The starting design was a 76-residue minibinder whose three helices lay against a helical surface of its target, the conjugal transfer protein TraK from Burkholderiaceae.

Target sequence: MKSLSERIAERALRQSIGRNARNRAAFLLVRTEVQAAIDDGHSLMSIWEALAEEGHICYGYQAFRRYANELTRKPQVFP

Starting design: MKKSKKEIEKEKKYEEYEKFEDKMTEKAKKFIKENDKSPEELALMLYLKYQKQFSKYFEDEEVADFFYEVVEKYKN

A model of the two together, with the target as the first chain:
Amino acid sequence: MKSLSERIAERALRQSIGRNARNRAAFLLVRTEVQAAIDDGHSLMSIWEALAEEGHICYGYQAFRRYANELTRKPQVFP
Amino acid sequence: MKKSKKEIEKEKKYEEYEKFEDKMTEKAKKFIKENDKSPEELALMLYLKYQKQFSKYFEDEEVADFFYEVVEKYKN
Repeated sequence: MKSLSERIAERALRQSIGRNARNRAAFLLVRTEVQAAIDDGHSLMSIWEALAEEGHICYGYQAFRRYANELTRKPQVFP
Repeated sequence: MKKSKKEIEKEKKYEEYEKFEDKMTEKAKKFIKENDKSPEELALMLYLKYQKQFSKYFEDEEVADFFYEVVEKYKN
């Protein structure tokens, strides 16, 4: 029999599946704009602030940073 | 040269969160490598192991999201 603590954690992790799907989908809708802003030299913090203020995303900077690191490419210095 | 006090505090806050998150990512990667368990079991073990340290900075759902995503990324 699982402890109450384990049951609480399992519930939290199960709820995370839906939340992650929604947040990731929201990022994908703006991914091209995020990529363009990165290519223009804007910081991820500035990009996140703009998108959050405009209401395009509703999750925090740390989640945004993780999605951007996974789903966009950093510009290369080499020609 | 001169940023407002609010801007400096905000930047330090996010830098602190980034450093903590990066540290926890490395701990999670090591744990995943050392424990041959299913993704669900790994996320549960990591959540239970580290939830208290995260609660200083993050809400419970943010902790769950972090470990779900890290395990998903690094288990396979």

The binder's first helix set Tyr14 against TraK's Met45 and Tyr61 and turned acidic side chains toward TraK's Arg65 and Arg66. The second laid nonpolar side chains over the target's Ala9, Ala12 and Leu13, while the third met the target's Ser16, Arg19 and Asn20 and also reached its Arg66. Every structure here, like every gain, loss or lack of change, was estimated by computation rather than measured. Each round made a replacement in the template, meaning the best design up to that point.

Round 1 tried Asp22Tyr in the first helix, where the aspartate formed a salt bridge with TraK's Arg65. The replacement was predicted to be damaging. The binder could not be placed reliably on the target, perhaps because a neutral ring could not supply the charge pairing.

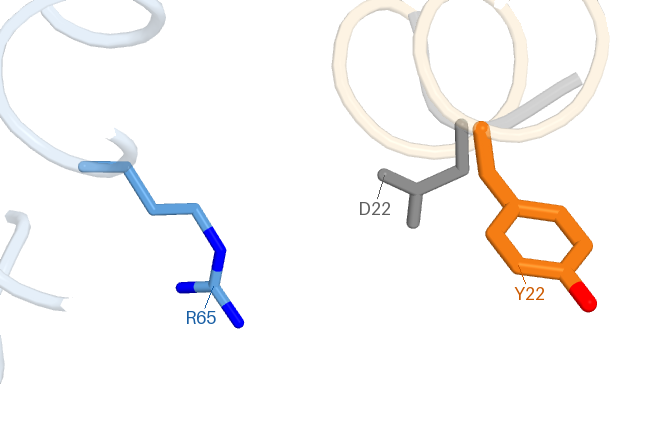
Asp22Tyr beside TraK's Arg65, with the old side chain gray, the new one orange and the target blue. The close-ups each come from a single predicted structure, whose polar contacts are dashed; the description keeps to bonds found in a majority of the models.

In round 2, Glu21Gln altered a first-helix glutamate that rested on TraK's Gln62 and paired with its Arg65 and Arg66. This variant was predicted to bind far more weakly. No dependable arrangement of the complex emerged. Glutamine has glutamate's shape without its charge, which suggested that this template relied on that charge.

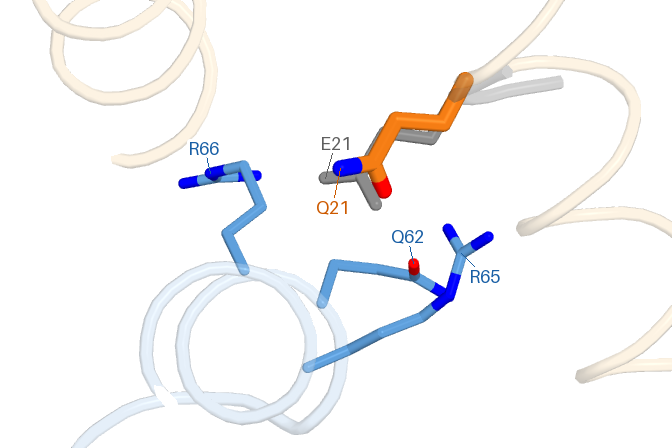
Glu21Gln with TraK's Gln62, Arg65 and Arg66.

Round 3 made Asp65Ile in the third helix. The aspartate hydrogen-bonded to TraK's Ser16, partly through backbone atoms, and lay against TraK's Arg19 in a salt bridge. The change was predicted to be severely deleterious. The binder's position became uncertain, plausibly because a branched hydrocarbon side chain offered these polar partners neither charge nor hydrogen bonds.

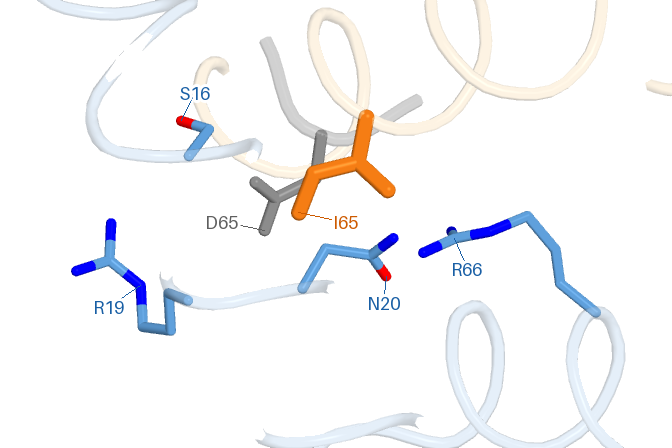
Asp65Ile among TraK's Ser16, Arg19, Asn20 and Arg66.

Glu21Pro, in round 4, replaced the glutamate that touched TraK's Gln62, Arg65 and Arg66. Weaker binding was predicted, and the modelled complex was too uncertain to interpret. Proline removes the charge and lacks the backbone NH that a helix uses, so either effect could have contributed.

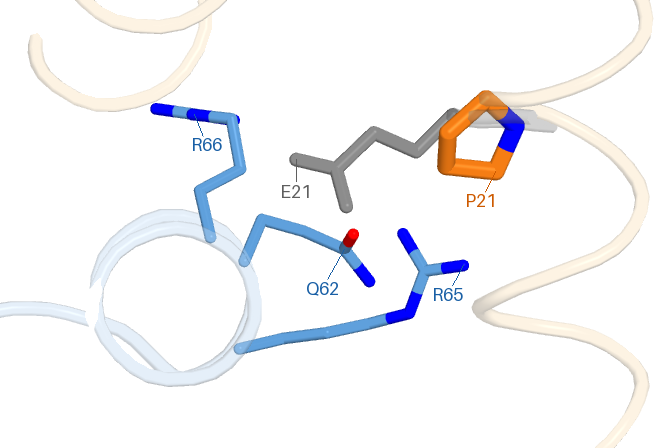
Glu21Pro with TraK's Gln62, Arg65 and Arg66.

Round 5 tested Asp65Ala, shortening the side chain that engaged TraK's Ser16 and Arg19. It was predicted to be highly damaging, leaving no clear binding mode. Since alanine is small and suits helices, missing polar interactions were a likelier cause than crowding.

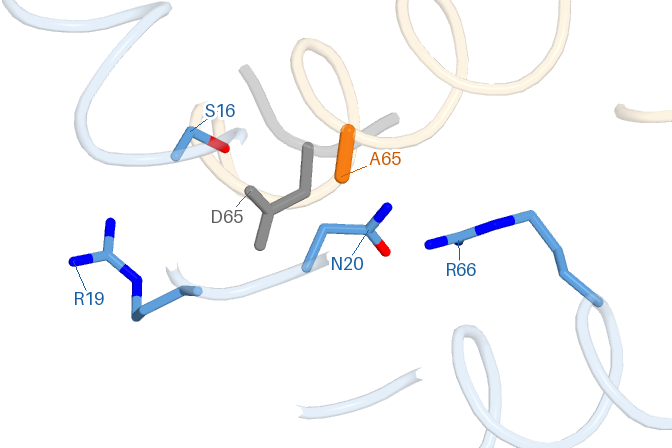
Asp65Ala among TraK's Ser16, Arg19, Asn20 and Arg66.

Round 6 introduced Asp60Val early in the third helix, where the aspartate had no lasting contact with the target. The replacement was predicted to be advantageous and entered the template. Valine only grazed TraK's Ala12. Removing a charge near that nonpolar patch may have helped, but so light a touch explained little.

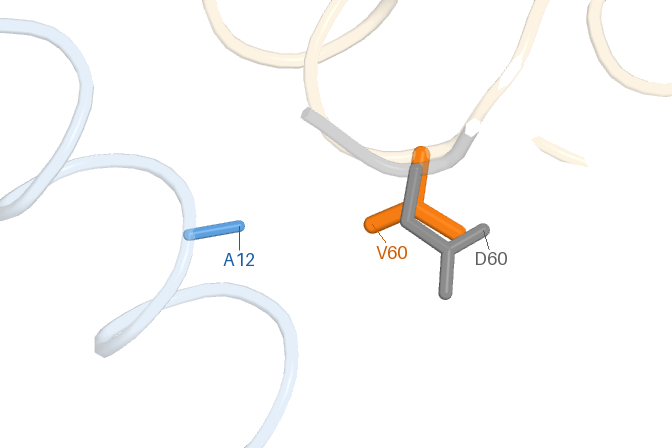
Asp60Val near TraK's Ala12.

In round 7, Asp65Tyr put an aromatic ring in place of the partner of TraK's Ser16 and Arg19. The variant was predicted to bind much more weakly than the new template. It could not be positioned with any certainty; presumably a hydroxyl on a bulky ring could not stand in for a compact carboxylate.

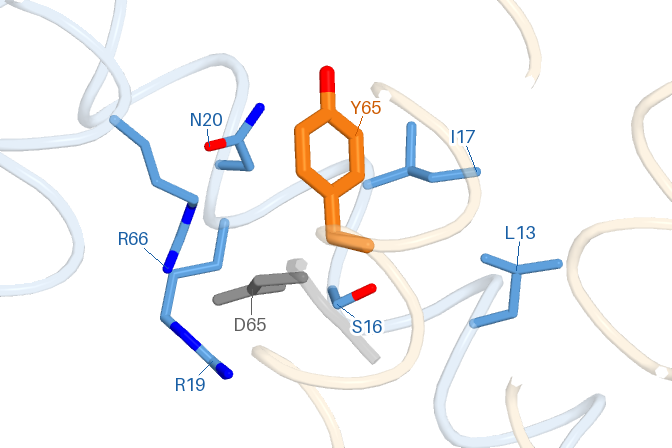
Asp65Tyr with TraK's Leu13, Ser16, Ile17, Arg19, Asn20 and Arg66.

Round 8 made Tyr14Ser, at the first-helix ring that leaned on TraK's Met45 and Tyr61. This was predicted to be deleterious. Serine merely brushed those residues and TraK's Gln62, and the target's Ser16 lost both its backbone hydrogen bond with binder Asp65 and its packing with binder Tyr68. Serine probably offered too little nonpolar surface to keep the binder well seated.

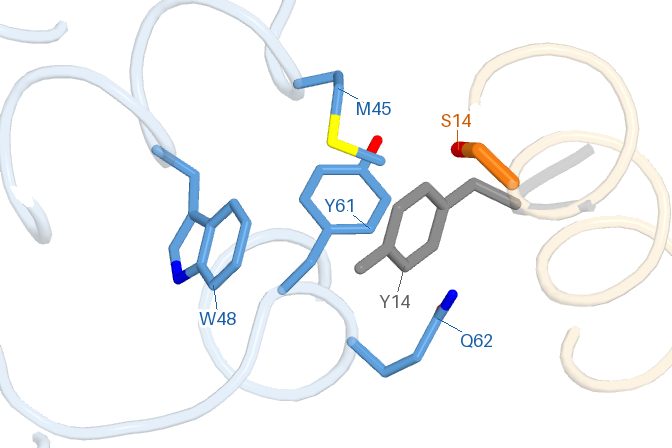
Tyr14Ser with TraK's Met45, Trp48, Tyr61 and Gln62.

Leu44Glu followed in round 9, at a second-helix leucine nestled against TraK's Ala9, Glu10 and Leu13. The prediction was for weaker binding. Glutamate gave up that packing and formed a salt bridge with TraK's Lys2, which apparently did not repay the lost hydrophobic contact.

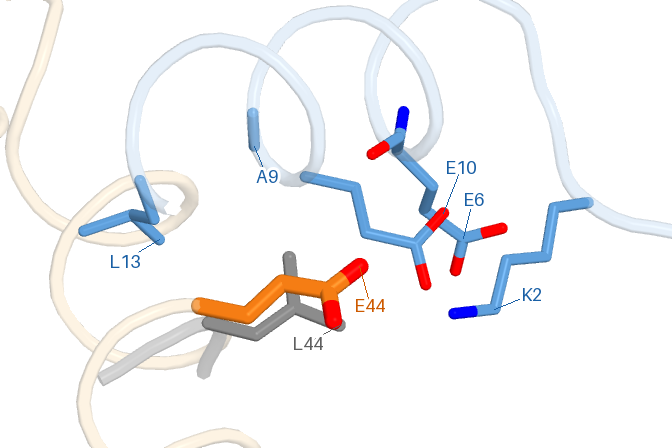
Leu44Glu with TraK's Lys2, Glu6, Ala9, Glu10 and Leu13.

Round 10 tried Phe66Val in the third helix, where the ring lay against TraK's Arg66. It was predicted to be strongly damaging, and no trustworthy placement resulted. An aromatic face gives arginine a broad surface to rest on, which the shorter valine probably could not provide.

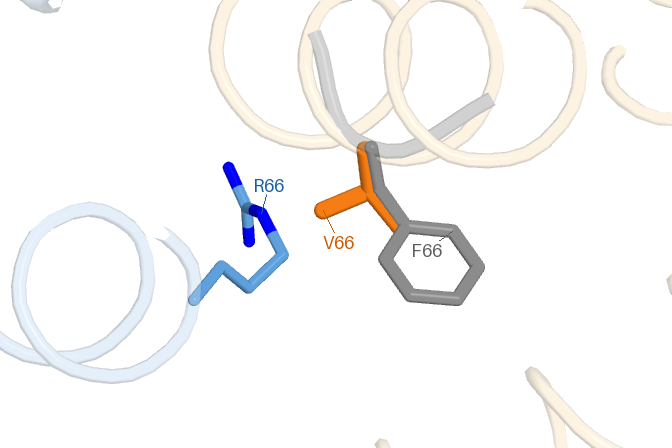
Phe66Val beside TraK's Arg66.

In round 11, Asp36Asn changed a loop residue with no consistent partner on the target. The effect was predicted to be neutral, and the template kept its aspartate. Asparagine also stayed clear of TraK, as might be expected of a mild change outside the interface.

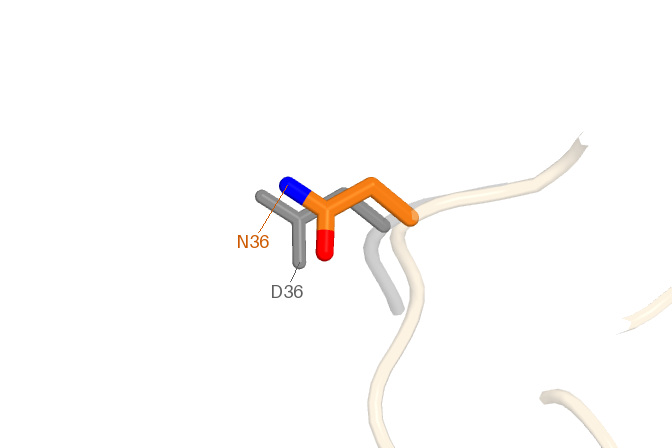
Asp36Asn, with no target residue close enough to draw.

Round 12 made Pro39Lys near the start of the second helix, another position without a persistent target contact. Predicted to be beneficial, it joined Val60 in the template. Lysine found no regular partner on TraK either, so contacts did not explain the gain; an effect on the binder's own helix was one possibility.

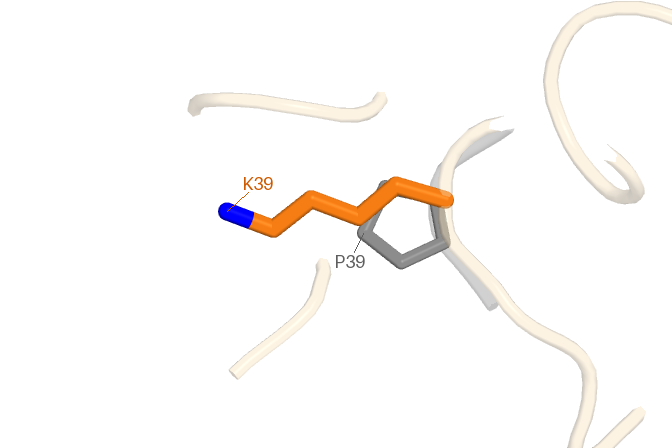
Pro39Lys, with no target residue within drawing range.

Round 13 tested Glu18Trp in the first helix. In this template the glutamate packed against TraK's Tyr61 and Arg65, hydrogen-bonding to the former and forming a salt bridge with the latter. The replacement was predicted to be very deleterious. Tryptophan kept only the packing on that arginine, although binder Glu61 gained a backbone hydrogen bond to TraK's Arg19. The large ring likely fitted poorly in this polar spot.

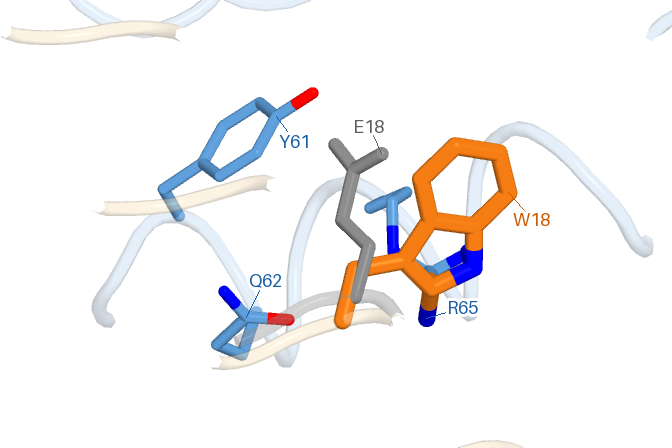
Glu18Trp with TraK's Tyr61, Gln62 and Arg65.

In round 14, Glu18Ser replaced the same glutamate beside TraK's Tyr61 and Arg65. The variant was predicted to bind far more tightly and became the template. Serine touched TraK's Arg65 and hydrogen-bonded to it. Binder Tyr14 gained a backbone hydrogen bond to TraK's Gln62, and binder Leu44 reached TraK's Glu6. Meanwhile, binder Glu21 lost its salt bridge to TraK's Arg65, and binder Glu69 came away from TraK's Asn20. A small polar residue may have let the helices settle better while still holding the arginine.

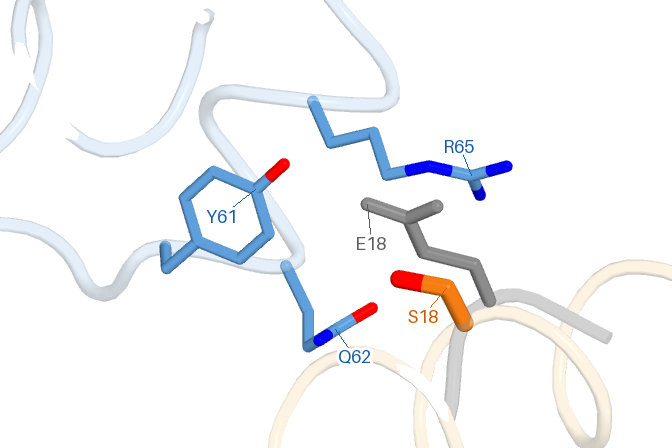
Glu18Ser with TraK's Tyr61, Gln62 and Arg65.

Ser18Ala, in round 15, removed the hydroxyl from the residue now hydrogen-bonded to TraK's Arg65. This was predicted to be damaging. Alanine still touched the arginine but made no hydrogen bond, implying that serine's polarity mattered as well as its size.

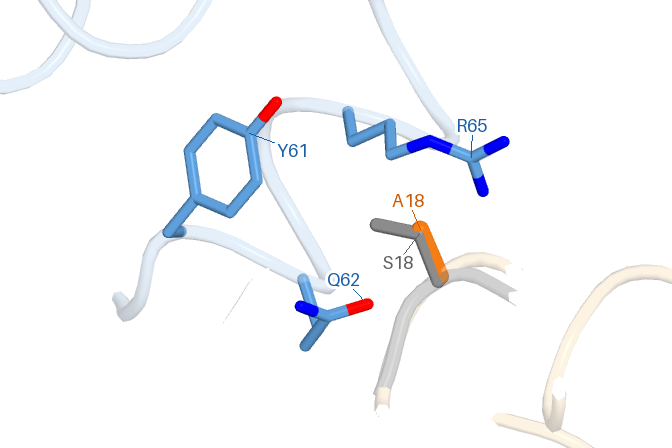
Ser18Ala with TraK's Tyr61, Gln62 and Arg65.

Round 16 tried Asp65Gln, at the aspartate still bonded to TraK's Ser16 and Arg19. The design was predicted to bind more weakly. Glutamine retained the backbone hydrogen bond to TraK's Ser16 and added a hydrogen bond to its Asn20, but the other bond to that serine and the salt bridge disappeared. Binder Ser18 also gained a hydrogen bond to TraK's Gln62, while binder Leu48 left TraK's Ser5. The new bonds seemingly could not make up for the carboxylate.

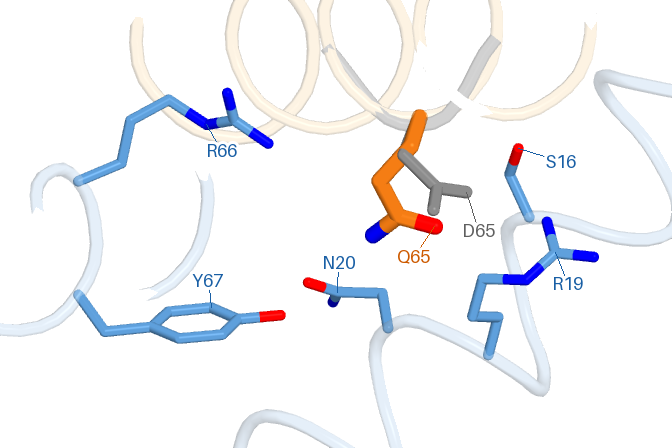
Asp65Gln with TraK's Ser16, Arg19, Asn20, Arg66 and Tyr67.

Round 17 applied Glu21Gln to the current template, where the glutamate rested on TraK's Gln62 and paired with its Arg66. It was predicted to be tolerated, with no real gain, and was not kept. Glutamine preserved the packing and hydrogen-bonded to the arginine, while binder Ser18 bonded to TraK's Gln62 and binder Tyr47 met TraK's Leu13. The contrast with round 2 suggested that the charge mattered less once this position no longer bridged to TraK's Arg65, though the two templates differed at three positions.

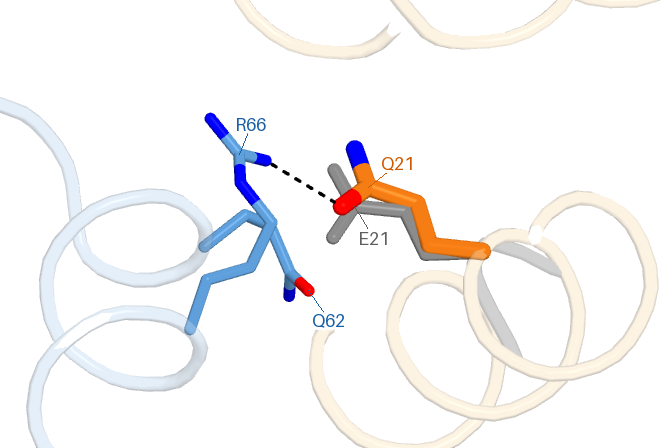
Glu21Gln with TraK's Gln62 and Arg66.

In round 18, Tyr14Thr replaced the tyrosine that lay on TraK's Met45 and Tyr61 and shared a backbone hydrogen bond with its Gln62. The change was predicted to be neutral, so the template stood. Threonine kept both packing contacts but lost the hydrogen bond, and binder Ser18 bonded to that glutamine instead. Threonine's extra methyl group may have supplied what serine lacked in round 8, although that test used an earlier template.

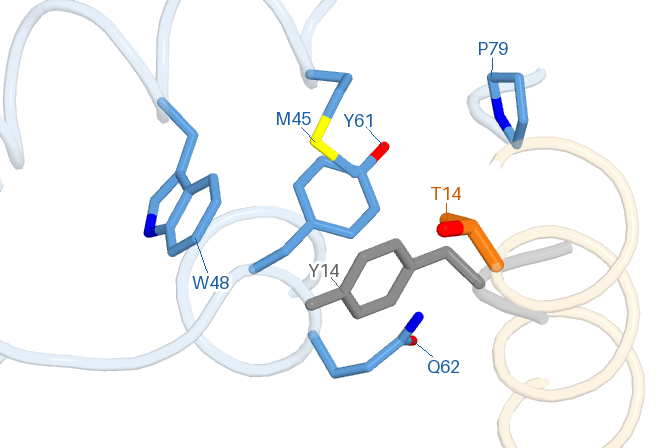
Tyr14Thr with TraK's Met45, Trp48, Tyr61, Gln62 and Pro79.

The best design overall carried Glu18Ser/Pro39Lys/Asp60Val. It was predicted to bind far more tightly than the start, with a confidently modelled interface.

Final design: MKKSKKEIEKEKKYEEYSKFEDKMTEKAKKFIKENDKSKEELALMLYLKYQKQFSKYFEVEEVADFFYEVVEKYKN

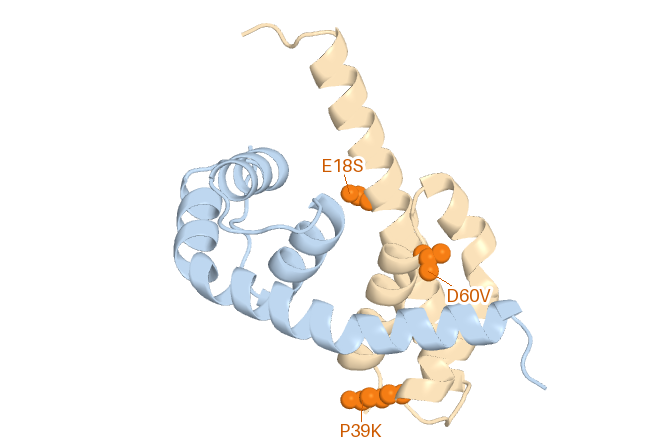
The whole final complex, with TraK pale blue, the binder pale orange and the side chains that differ from the start as orange spheres.

Taken together, the predictions favored a binder that met TraK's arginines with well-fitted partners and covered its nonpolar patch. On the binder, that meant aspartate at 65 for TraK's Ser16 and Arg19, aspartate at 22 and a small hydrogen-bonding serine at 18 for TraK's Arg65, an aromatic ring at 66 for TraK's Arg66, and hydrophobic leucine at 44 over TraK's Ala9 and Leu13. In the best template, position 21 accepted glutamate or glutamine, and position 14 accepted tyrosine or threonine, both of which packed on TraK's Met45 and Tyr61. Binder Lys39 and Val60 were also favored, for reasons the contacts left unclear. The predictions argued against giving up the charge at 22 or 65, putting a charge at 44, shrinking 66, and using serine at 14, proline at 21, or a bulky or nonpolar side chain at 18.